# Designing an antibody Fv against a STAS domain-containing protein

The target is a STAS domain-containing protein from Gemmatimonadota.

Target sequence: MSSIAVVEAPVPSLVAPFRLTSDHRLDFRRASLEALAAAAQAGEPAVSIDLTRTIELDASGLGVLVLLQKRARERGLRTRLVNPARAVREMLQLTRLDSLFELVTLE

Starting Fv, numbered sequentially along each chain: VH: EVKLVESGGGLVQPGGSRKLSCAASGFTLSTYAVAWVRQAPGKGPEWVAFIIGPPAYKYYADTVTGRFTISRENAKNTLYLEMSSLRSEDTAMYYCARDAQRNGQSGRLEYWGQGTSVTVSS VL: DVVMTQTPLSLPVSLGDQASISCRSSQSLVDSNGRTFLHWYLQKPGQSPKLLIYKVSKRASGVPDRFSGSGSGTDFTLKISRVEAEDLGVYFCSQAKSEIPTFGGGTKLEIK

A model of the two together, with the target as the first chain:
Amino acid sequence: MSSIAVVEAPVPSLVAPFRLTSDHRLDFRRASLEALAAAAQAGEPAVSIDLTRTIELDASGLGVLVLLQKRARERGLRTRLVNPARAVREMLQLTRLDSLFELVTLE
Amino acid sequence: EVKLVESGGGLVQPGGSRKLSCAASGFTLSTYAVAWVRQAPGKGPEWVAFIIGPPAYKYYADTVTGRFTISRENAKNTLYLEMSSLRSEDTAMYYCARDAQRNGQSGRLEYWGQGTSVTVSS
Amino acid sequence: DVVMTQTPLSLPVSLGDQASISCRSSQSLVDSNGRTFLHWYLQKPGQSPKLLIYKVSKRASGVPDRFSGSGSGTDFTLKISRVEAEDLGVYFCSQAKSEIPTFGGGTKLEIK
């Protein structure tokens, strides 16, 4: 019975820079909140950040992700981090913030 | 239909300046990583600069840092490369190219323009 | 900088031959999630490069199955099982792991 639909990998809401650090804090925060608003408007279950090529995350960048997660939760959306590198995953674990995010590895 | 059309090349004296344009159609420029890649005669391609985001993140090869500026004008769906302090080793065909992934960066350039030639000669 | 070294620089073949092109990177192209950022491009005479193979072995849209890629870590190979006239041109490998991607110097596939 029935055909099988071909499902493409989800398109992320926003791409993160190679180094998600203090240099990008204010601009990334603005873009993240705009991406959240667009995802919520579209009825998406999550706002997702592509970290595929992100190799560095410092406290400033982490603060933006936490703010994004707080705002997303207030609107009923999950916050998805796509393809986080080991260094990013370790930062989340060390700060005990990994449970706030949906960590996804895609091909 | 995705298309990228470069323009603005030509002959320039050493030390001079030039601004290249890349008109994009068939996709929204700001939702993909887009790059300038150059190729000197008989040589392999070289990534010169690329821009991704929002917000606009700009990346430059060491060989052009401080001399070249990448930018995009979203209202015109156009990518730019401003080149200054040009040298003979900047002589190349300059291509505009788009990454395969929307709202991300895979590092694979799926669509390329036909290029615009820049010759730096005294 | 990640240096990409291709061999041979020139590969003369007869139509119907198998061709094999090597690419070596100065650093591992595998990220911490196990993905490998190695791509192949073909530049036919008078044209811009076109994506041929991505992530080591995946064929881009419209690329015939006589093209195959393999390898891991720092050593990669592109094979053409039966060379056709439209396969002639210069093949470039590229890494996209570092902040600024880099290309190899190219391998020219040409008729004997």
């Amino acid at each position: 019975m029935s055909s099988i639909a071909v499902v493409e990998a989800p398109v992320p809401s926003l791409v993160a820079p190679f180094r998600l650090t203090s240099d990008h804090r204010l601009d990334f925060r603005r873009a993240s909140l705009e991406a959240l608003a667009a995802a919520a408007q579209a009825g998406e279950p999550a706002v997702s950040i592509d970290l595929t090529r992100t190799i560095e995350l410092d406290a400033s960048g982490l603060g933006v992700l936490v703010l994004l997660q707080k705002r997303a939760r207030e609107r009923g959306l999950r916050t998805r981090l796509v393809n986080p590198a080991r260094a990013v995953r370790e930062m989340l674990q060390l700060t005990r913030l990994d449970s706030l995010f949906e960590l996804v590895t895609l091909e | 239909e995705v298309k990228l059309v470069e323009s603005g090349g030509g002959l320039v004296q050493p030390g001079g300046s030039r601004k290249l344009s890349c008109a994009a159609s068939g996709f929204t420029l700001s939702t993909y990583a887009v790059a300038w890649v150059r190729q000197a005669p008989g040589k392999g391609p070289e990534w010169v600069a690329f821009i991704i985001g929002p917000p606009a993140y700009k990346y430059y090869a060491d060989t052009v840092t401080g001399r070249f500026t990448i930018s995009r004008e979203n209202a015109k769906n156009t990518l730019y490369l401003e080149m200054s302090s040009l040298r003979s080793e900047d002589t190349a065909m300059y291509y505009c190219a788009r990454d395969a992934q929307r709202n991300g960066q895979s590092g694979r350039l799926e669509y390329w323009g036909q290029g615009t030639s820049v010759t730096v000669s005294s | 900088d990640v240096v990409m070294t291709q061999t041979p620089l020139s590969l003369p073949v007869s139509l119907g031959d198998q061709a094999s092109i090597s690419c070596r990177s100065s650093q591992s192209l595998v990220d911490s999630n196990g993905r490998t950022f190695l791509h192949w491009y073909l530049q036919k005479p008078g044209q811009s490069p076109k994506l041929l193979i991505y992530k080591v072995s995946k064929r881009a849209s419209g690329v015939p199955d006589r093209f195959s890629g393999s390898g891991s870590g720092t050593d990669f190979t592109l094979k053409i099982s039966r060379v056709e006239a439209e396969d002639l041109g210069v093949y470039f490998c590229s890494q996209a792991k570092s902040e600024i991607p880099t290309f190899g110097g190219g391998t020219k596939l040409e008729i004997k």

All structures and effects on binding described here come from computation, and none from experiment.

1. What happens on changing heavy-chain asparagine 103 to phenylalanine, in CDR-H3? The mutant is predicted to bind worse than the starting design and is set aside. Asn103 rests against target Val11 and hydrogen-bonds to the backbone of target Pro12. The ring packs against target Pro12 and Val15 but cannot form that bond. Heavy-chain Pro54 and Gln105 gain contacts, apparently too little to repay the loss.

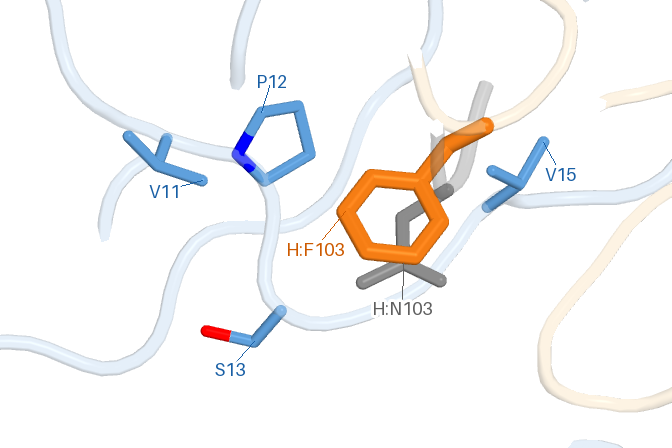
Heavy-chain asparagine 103 to phenylalanine, with the old side chain in gray, the new one in orange, and target Val11, Pro12, Ser13 and Val15 in blue. Only one of the repeated predictions is pictured each time, with dashes for its possible hydrogen bonds; the text counts only contacts that most of the models share.

2. How does light-chain arginine 35 to serine, in CDR-L1, fare? It is predicted to be neutral, so arginine stays. Arg35 lies against target Asn83 and hydrogen-bonds to it, whereas the short serine makes no lasting contact. This suggests that the arginine's interactions bring little net benefit.

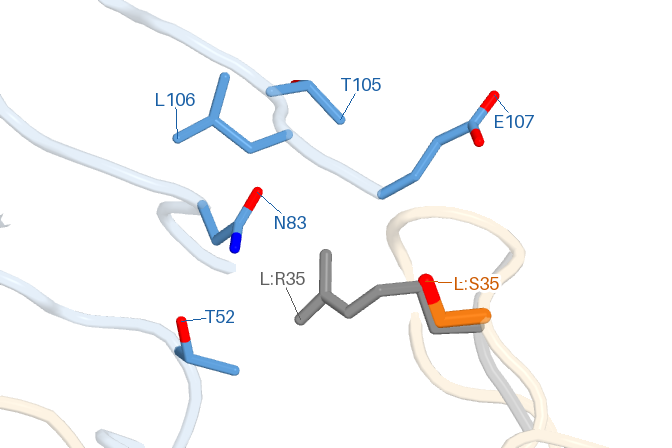
Light-chain arginine 35 to serine, with target Thr52, Asn83 and Glu107.

3. What is the effect of heavy-chain asparagine 103 to glutamate? The change is expected to reduce affinity and is dropped. Glutamate only grazes target Pro10, Val11 and Asp50, and the bond to the backbone of target Pro12 disappears. A likely reason is that an amide can donate a hydrogen bond to a backbone carbonyl, while a carboxylate cannot.

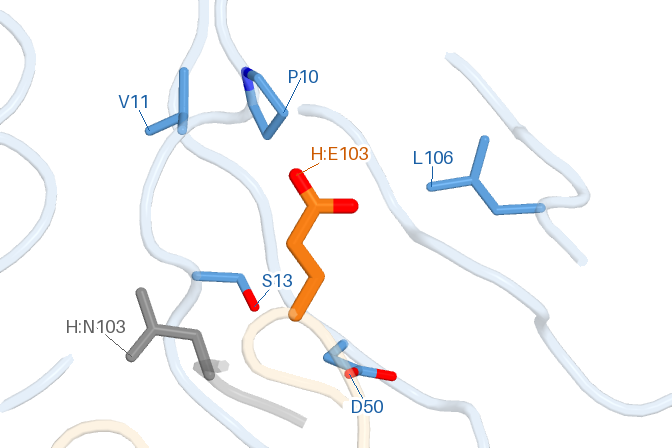
Heavy-chain asparagine 103 to glutamate, with the old binder overlaid on the new pose, near target Pro10, Val11 and Asp50.

4. What follows from changing heavy-chain proline 55 to valine, in CDR-H2? Predicted binding is about the same, and proline is retained. Pro55 sits against Asp27, Phe28 and Ala31 on a target helix. Valine keeps only the Asp27 contact, while light-chain Asn33 picks up target Thr105. Proline's wider reach along the helix therefore seems dispensable.

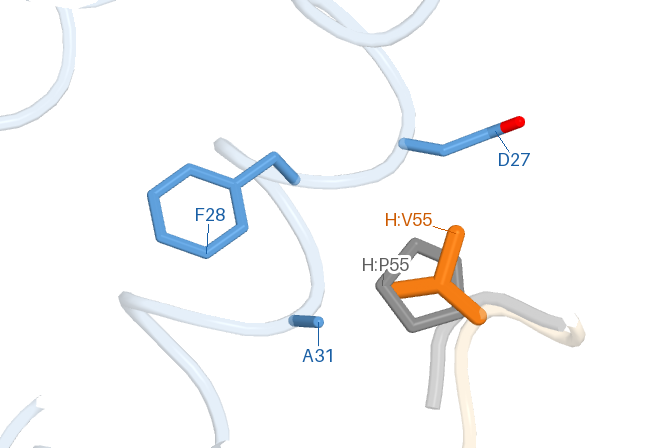
Heavy-chain proline 55 to valine, beside target Asp27, Phe28 and Ala31.

5. How does the calculation treat heavy-chain arginine 102 to isoleucine, in CDR-H3? It shows no clear preference, so the starting design remains the best so far. Arg102 leans on target Val11, whereas isoleucine merely brushes target Val11 and Pro12. Heavy-chain Pro55 also loses target Ala31. Neither contact appears decisive.

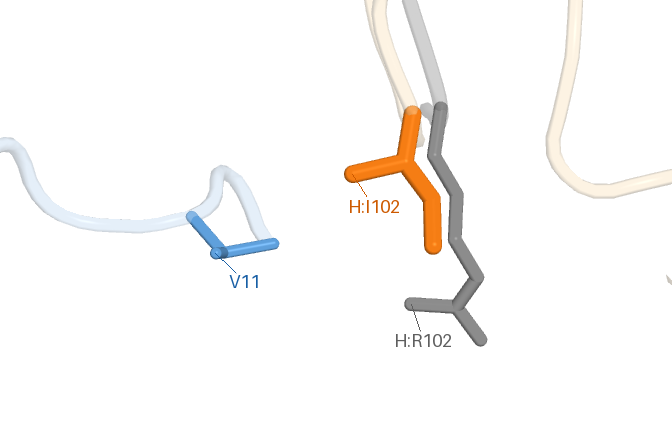
Heavy-chain arginine 102 to isoleucine, beside target Val11.

6. What about heavy-chain glycine 104 to arginine, in the same loop? This change is expected to enhance affinity, and the mutant becomes the best design so far. Glycine scarcely reaches target Val15 and Asp50. Arginine packs against target Pro12 and Asp50 and forms a salt bridge with the latter, which lies on a strand. A long, positive side chain reaching this carboxylate probably explains the gain, which comes even though heavy-chain Pro55 loses target Ala31.

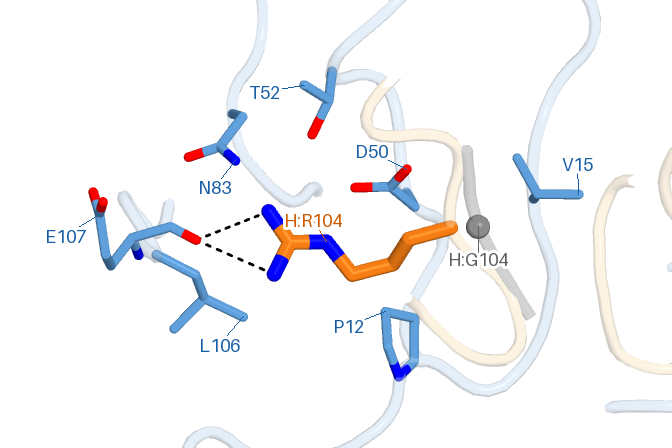
Heavy-chain glycine 104 to arginine, with target Pro12, Val15, Asp50 and Thr52.

7. With heavy-chain Arg104 in place, what does heavy-chain proline 55 to alanine do? It is predicted to be beneficial and is carried forward. Both residues contact only target Asp27 in this background, so the differences lie elsewhere. Heavy-chain Tyr57 gains a hydrogen bond to the backbone of target Val15 and packing against target Ala16, and heavy-chain Asn103 now rests on target Ser13. Alanine, less rigid than proline and smaller than valine, may let the loop settle more snugly.

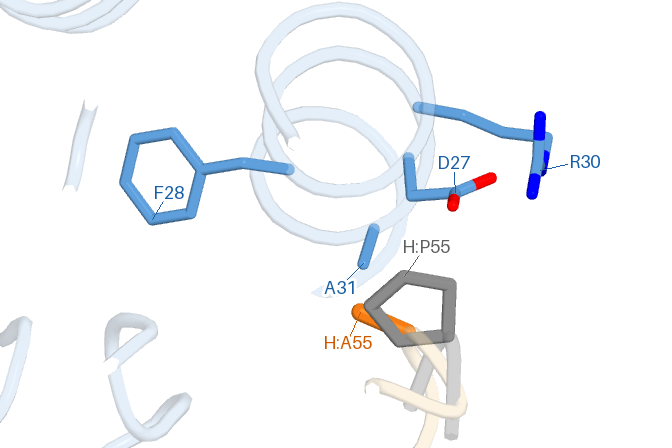
Heavy-chain proline 55 to alanine, with target Asp27, Phe28, Arg30 and Ala31.

8. What comes of changing light-chain aspartate 31 to glutamate, in CDR-L1? The mutant is predicted to bind far worse than the best design so far and is discarded. Aspartate hardly meets target Thr52, while the longer glutamate forms a salt bridge with target Arg53. However, heavy-chain Pro54 loses target Leu14, heavy-chain Arg102 loses target Val11, and heavy-chain Asn103 loses its bond to target Pro12. The new bridge may pull the Fv out of position against that target loop.

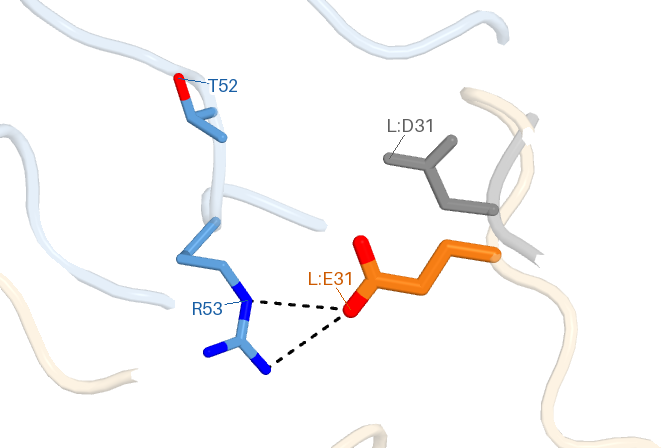
Light-chain aspartate 31 to glutamate, beside target Thr52 and Arg53.

9. How does heavy-chain alanine 55 to serine compare? It is strongly disfavored by the calculation, so alanine stays. Serine still touches target Asp27 and adds a hydrogen bond to its backbone, and other binder residues gain contacts with target Val15 and Glu107. Yet heavy-chain Tyr57 gives up the contacts with target Val15 and Ala16 that arrived with alanine. The hydroxyl may hold the loop in a position that suits the tyrosine poorly.

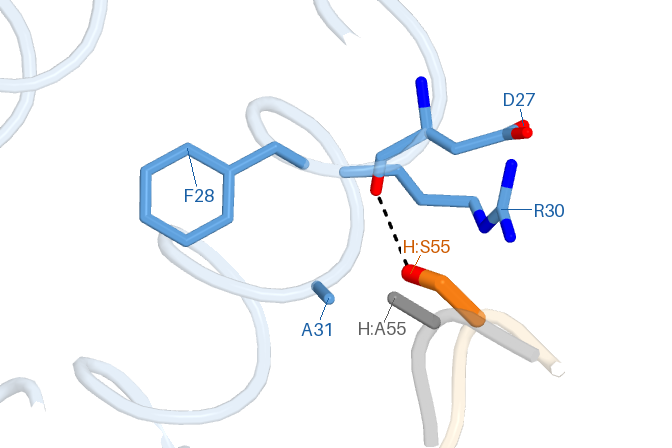
Heavy-chain alanine 55 to serine, with target Asp27, Phe28, Arg30 and Ala31.

10. What does heavy-chain asparagine 103 to glutamate do alongside heavy-chain Ala55 and Arg104? Here it is expected to reduce affinity sharply, and it is again dropped. By now Asn103 hydrogen-bonds to the backbone of target Pro12 and Ser13, packs against Ser13, and pairs its own backbone with that of target Val15. Glutamate only packs against Val15, and heavy-chain Pro54, Arg102 and Arg104 all lose contacts with the same target loop. The penalty may be larger because there is a fuller network to break.

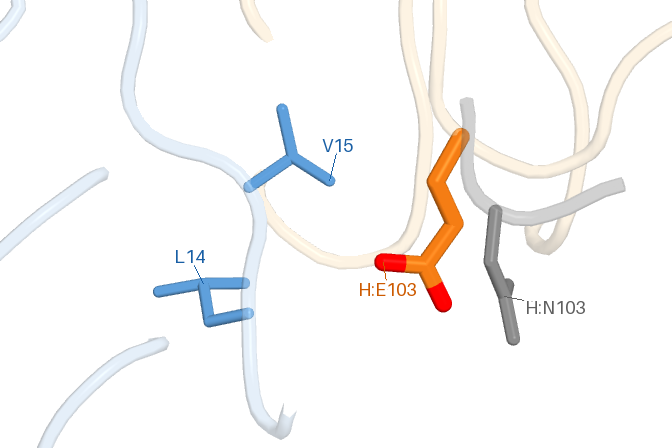
Heavy-chain asparagine 103 to glutamate, with the old binder overlaid on the new pose, near target Leu14 and Val15.

11. What is the result of light-chain alanine 96 to glycine, in CDR-L3? The change is predicted to be highly deleterious and is not kept. Either residue bonds to target Arg53 through its backbone, so the local contact does not explain the result. Farther away, despite some gains, heavy-chain Pro54 and Arg102 lose target Leu14 and Val11, and heavy-chain Asn103 loses its bond to target Pro12. Glycine's flexibility may unsettle the way the loops support one another.

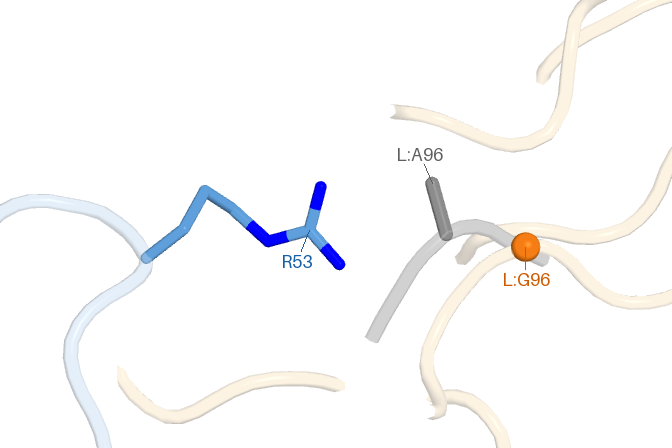
Light-chain alanine 96 to glycine, beside target Arg53.

12. And light-chain serine 98 to phenylalanine, in the same loop? Affinity is expected to stay about the same, so serine remains. The backbone bond from Ser98 to target Arg53 gives way to a glancing contact. Meanwhile, the backbone of heavy-chain Ser106 bonds to that arginine, and heavy-chain Arg104 and light-chain Lys58 engage target Glu107. These gains plausibly offset the loss.

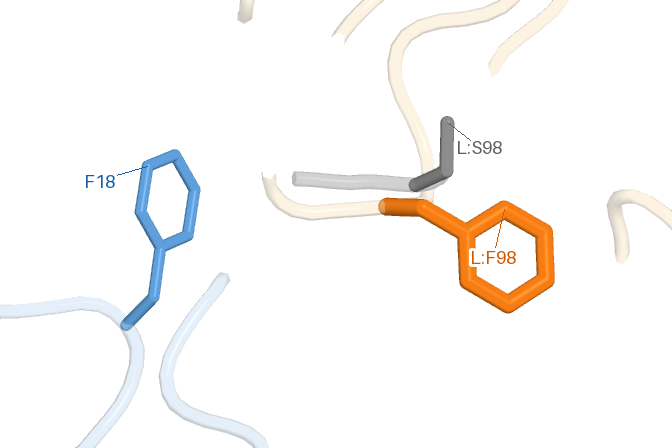
Light-chain serine 98 to phenylalanine, near target Phe18.

13. What happens with light-chain serine 32 to aspartate, in CDR-L1? It is predicted to be neutral and is not adopted. Both residues lie against target Arg86, but only serine hydrogen-bonds to its backbone. That bond may matter little, or a negative charge near the arginine may compensate, although no salt bridge appears.

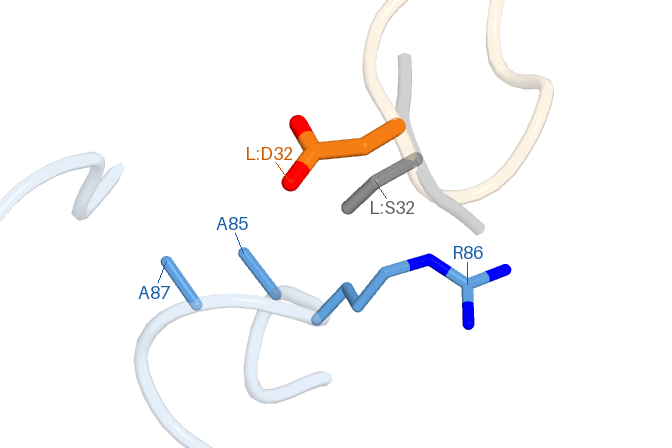
Light-chain serine 32 to aspartate, with target Ala85, Arg86 and Ala87.

14. How does heavy-chain glutamine 105 to phenylalanine, in CDR-H3, fare? The mutant is predicted to bind better and is kept. Glutamine contacts target Val15 and Arg53, whereas phenylalanine rests on Arg53 alone. Heavy-chain Tyr57 takes up packing against target Val15, and heavy-chain Arg104 bonds to the backbone of target Glu107. Light-chain Ala96 and Ser98 lose their backbone bonds to target Arg53, and light-chain Phe37 trades that residue for target Thr52. Aromatic rings pair well with arginine's flat, charged end, which may help outweigh these losses.

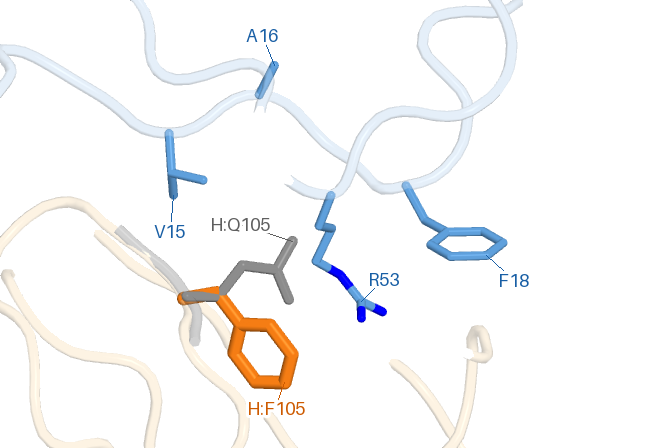
Heavy-chain glutamine 105 to phenylalanine, with target Val15, Ala16, Phe18 and Arg53.

The best design overall combines three heavy-chain changes: proline 55 to alanine, glycine 104 to arginine and glutamine 105 to phenylalanine. It is predicted to bind far better than the starting design, and its interface is modelled with confidence.

Final Fv: VH: EVKLVESGGGLVQPGGSRKLSCAASGFTLSTYAVAWVRQAPGKGPEWVAFIIGPAAYKYYADTVTGRFTISRENAKNTLYLEMSSLRSEDTAMYYCARDAQRNRFSGRLEYWGQGTSVTVSS VL: DVVMTQTPLSLPVSLGDQASISCRSSQSLVDSNGRTFLHWYLQKPGQSPKLLIYKVSKRASGVPDRFSGSGSGTDFTLKISRVEAEDLGVYFCSQAKSEIPTFGGGTKLEIK

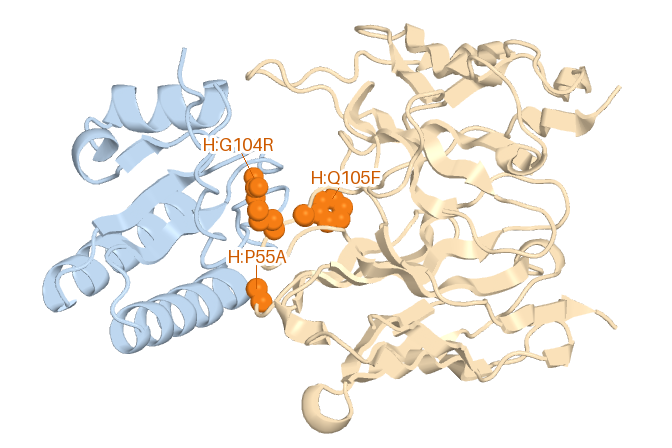
The whole final complex, with the target in pale blue, the binder in pale orange and the changed heavy-chain side chains Ala55, Arg104 and Phe105 as orange spheres.

The predictions favor a binder that holds the target loop from Val11 to Phe18 while engaging target Asp50 and Arg53. In CDR-H3, that means asparagine at heavy-chain 103 to bond to the loop's backbone, a long positive side chain at 104 for the aspartate, and an aromatic ring at 105 for the arginine. In CDR-H2, small, nonpolar alanine is preferred at heavy-chain 55, apparently helping Tyr57 reach the target backbone, to which heavy-chain Tyr59 also bonds. Light-chain Asp31 and Ala96 are best retained, while light-chain 32, 35 and 98 and heavy-chain 102 each tolerate the one replacement tried.

The calculation disfavors phenylalanine or glutamate at heavy-chain 103, serine at heavy-chain 55, glutamate at light-chain 31 and glycine at light-chain 96. Each of these mutants loses a hydrogen bond to the backbone of that target loop, which suggests that new contacts elsewhere are a poor trade for those bonds.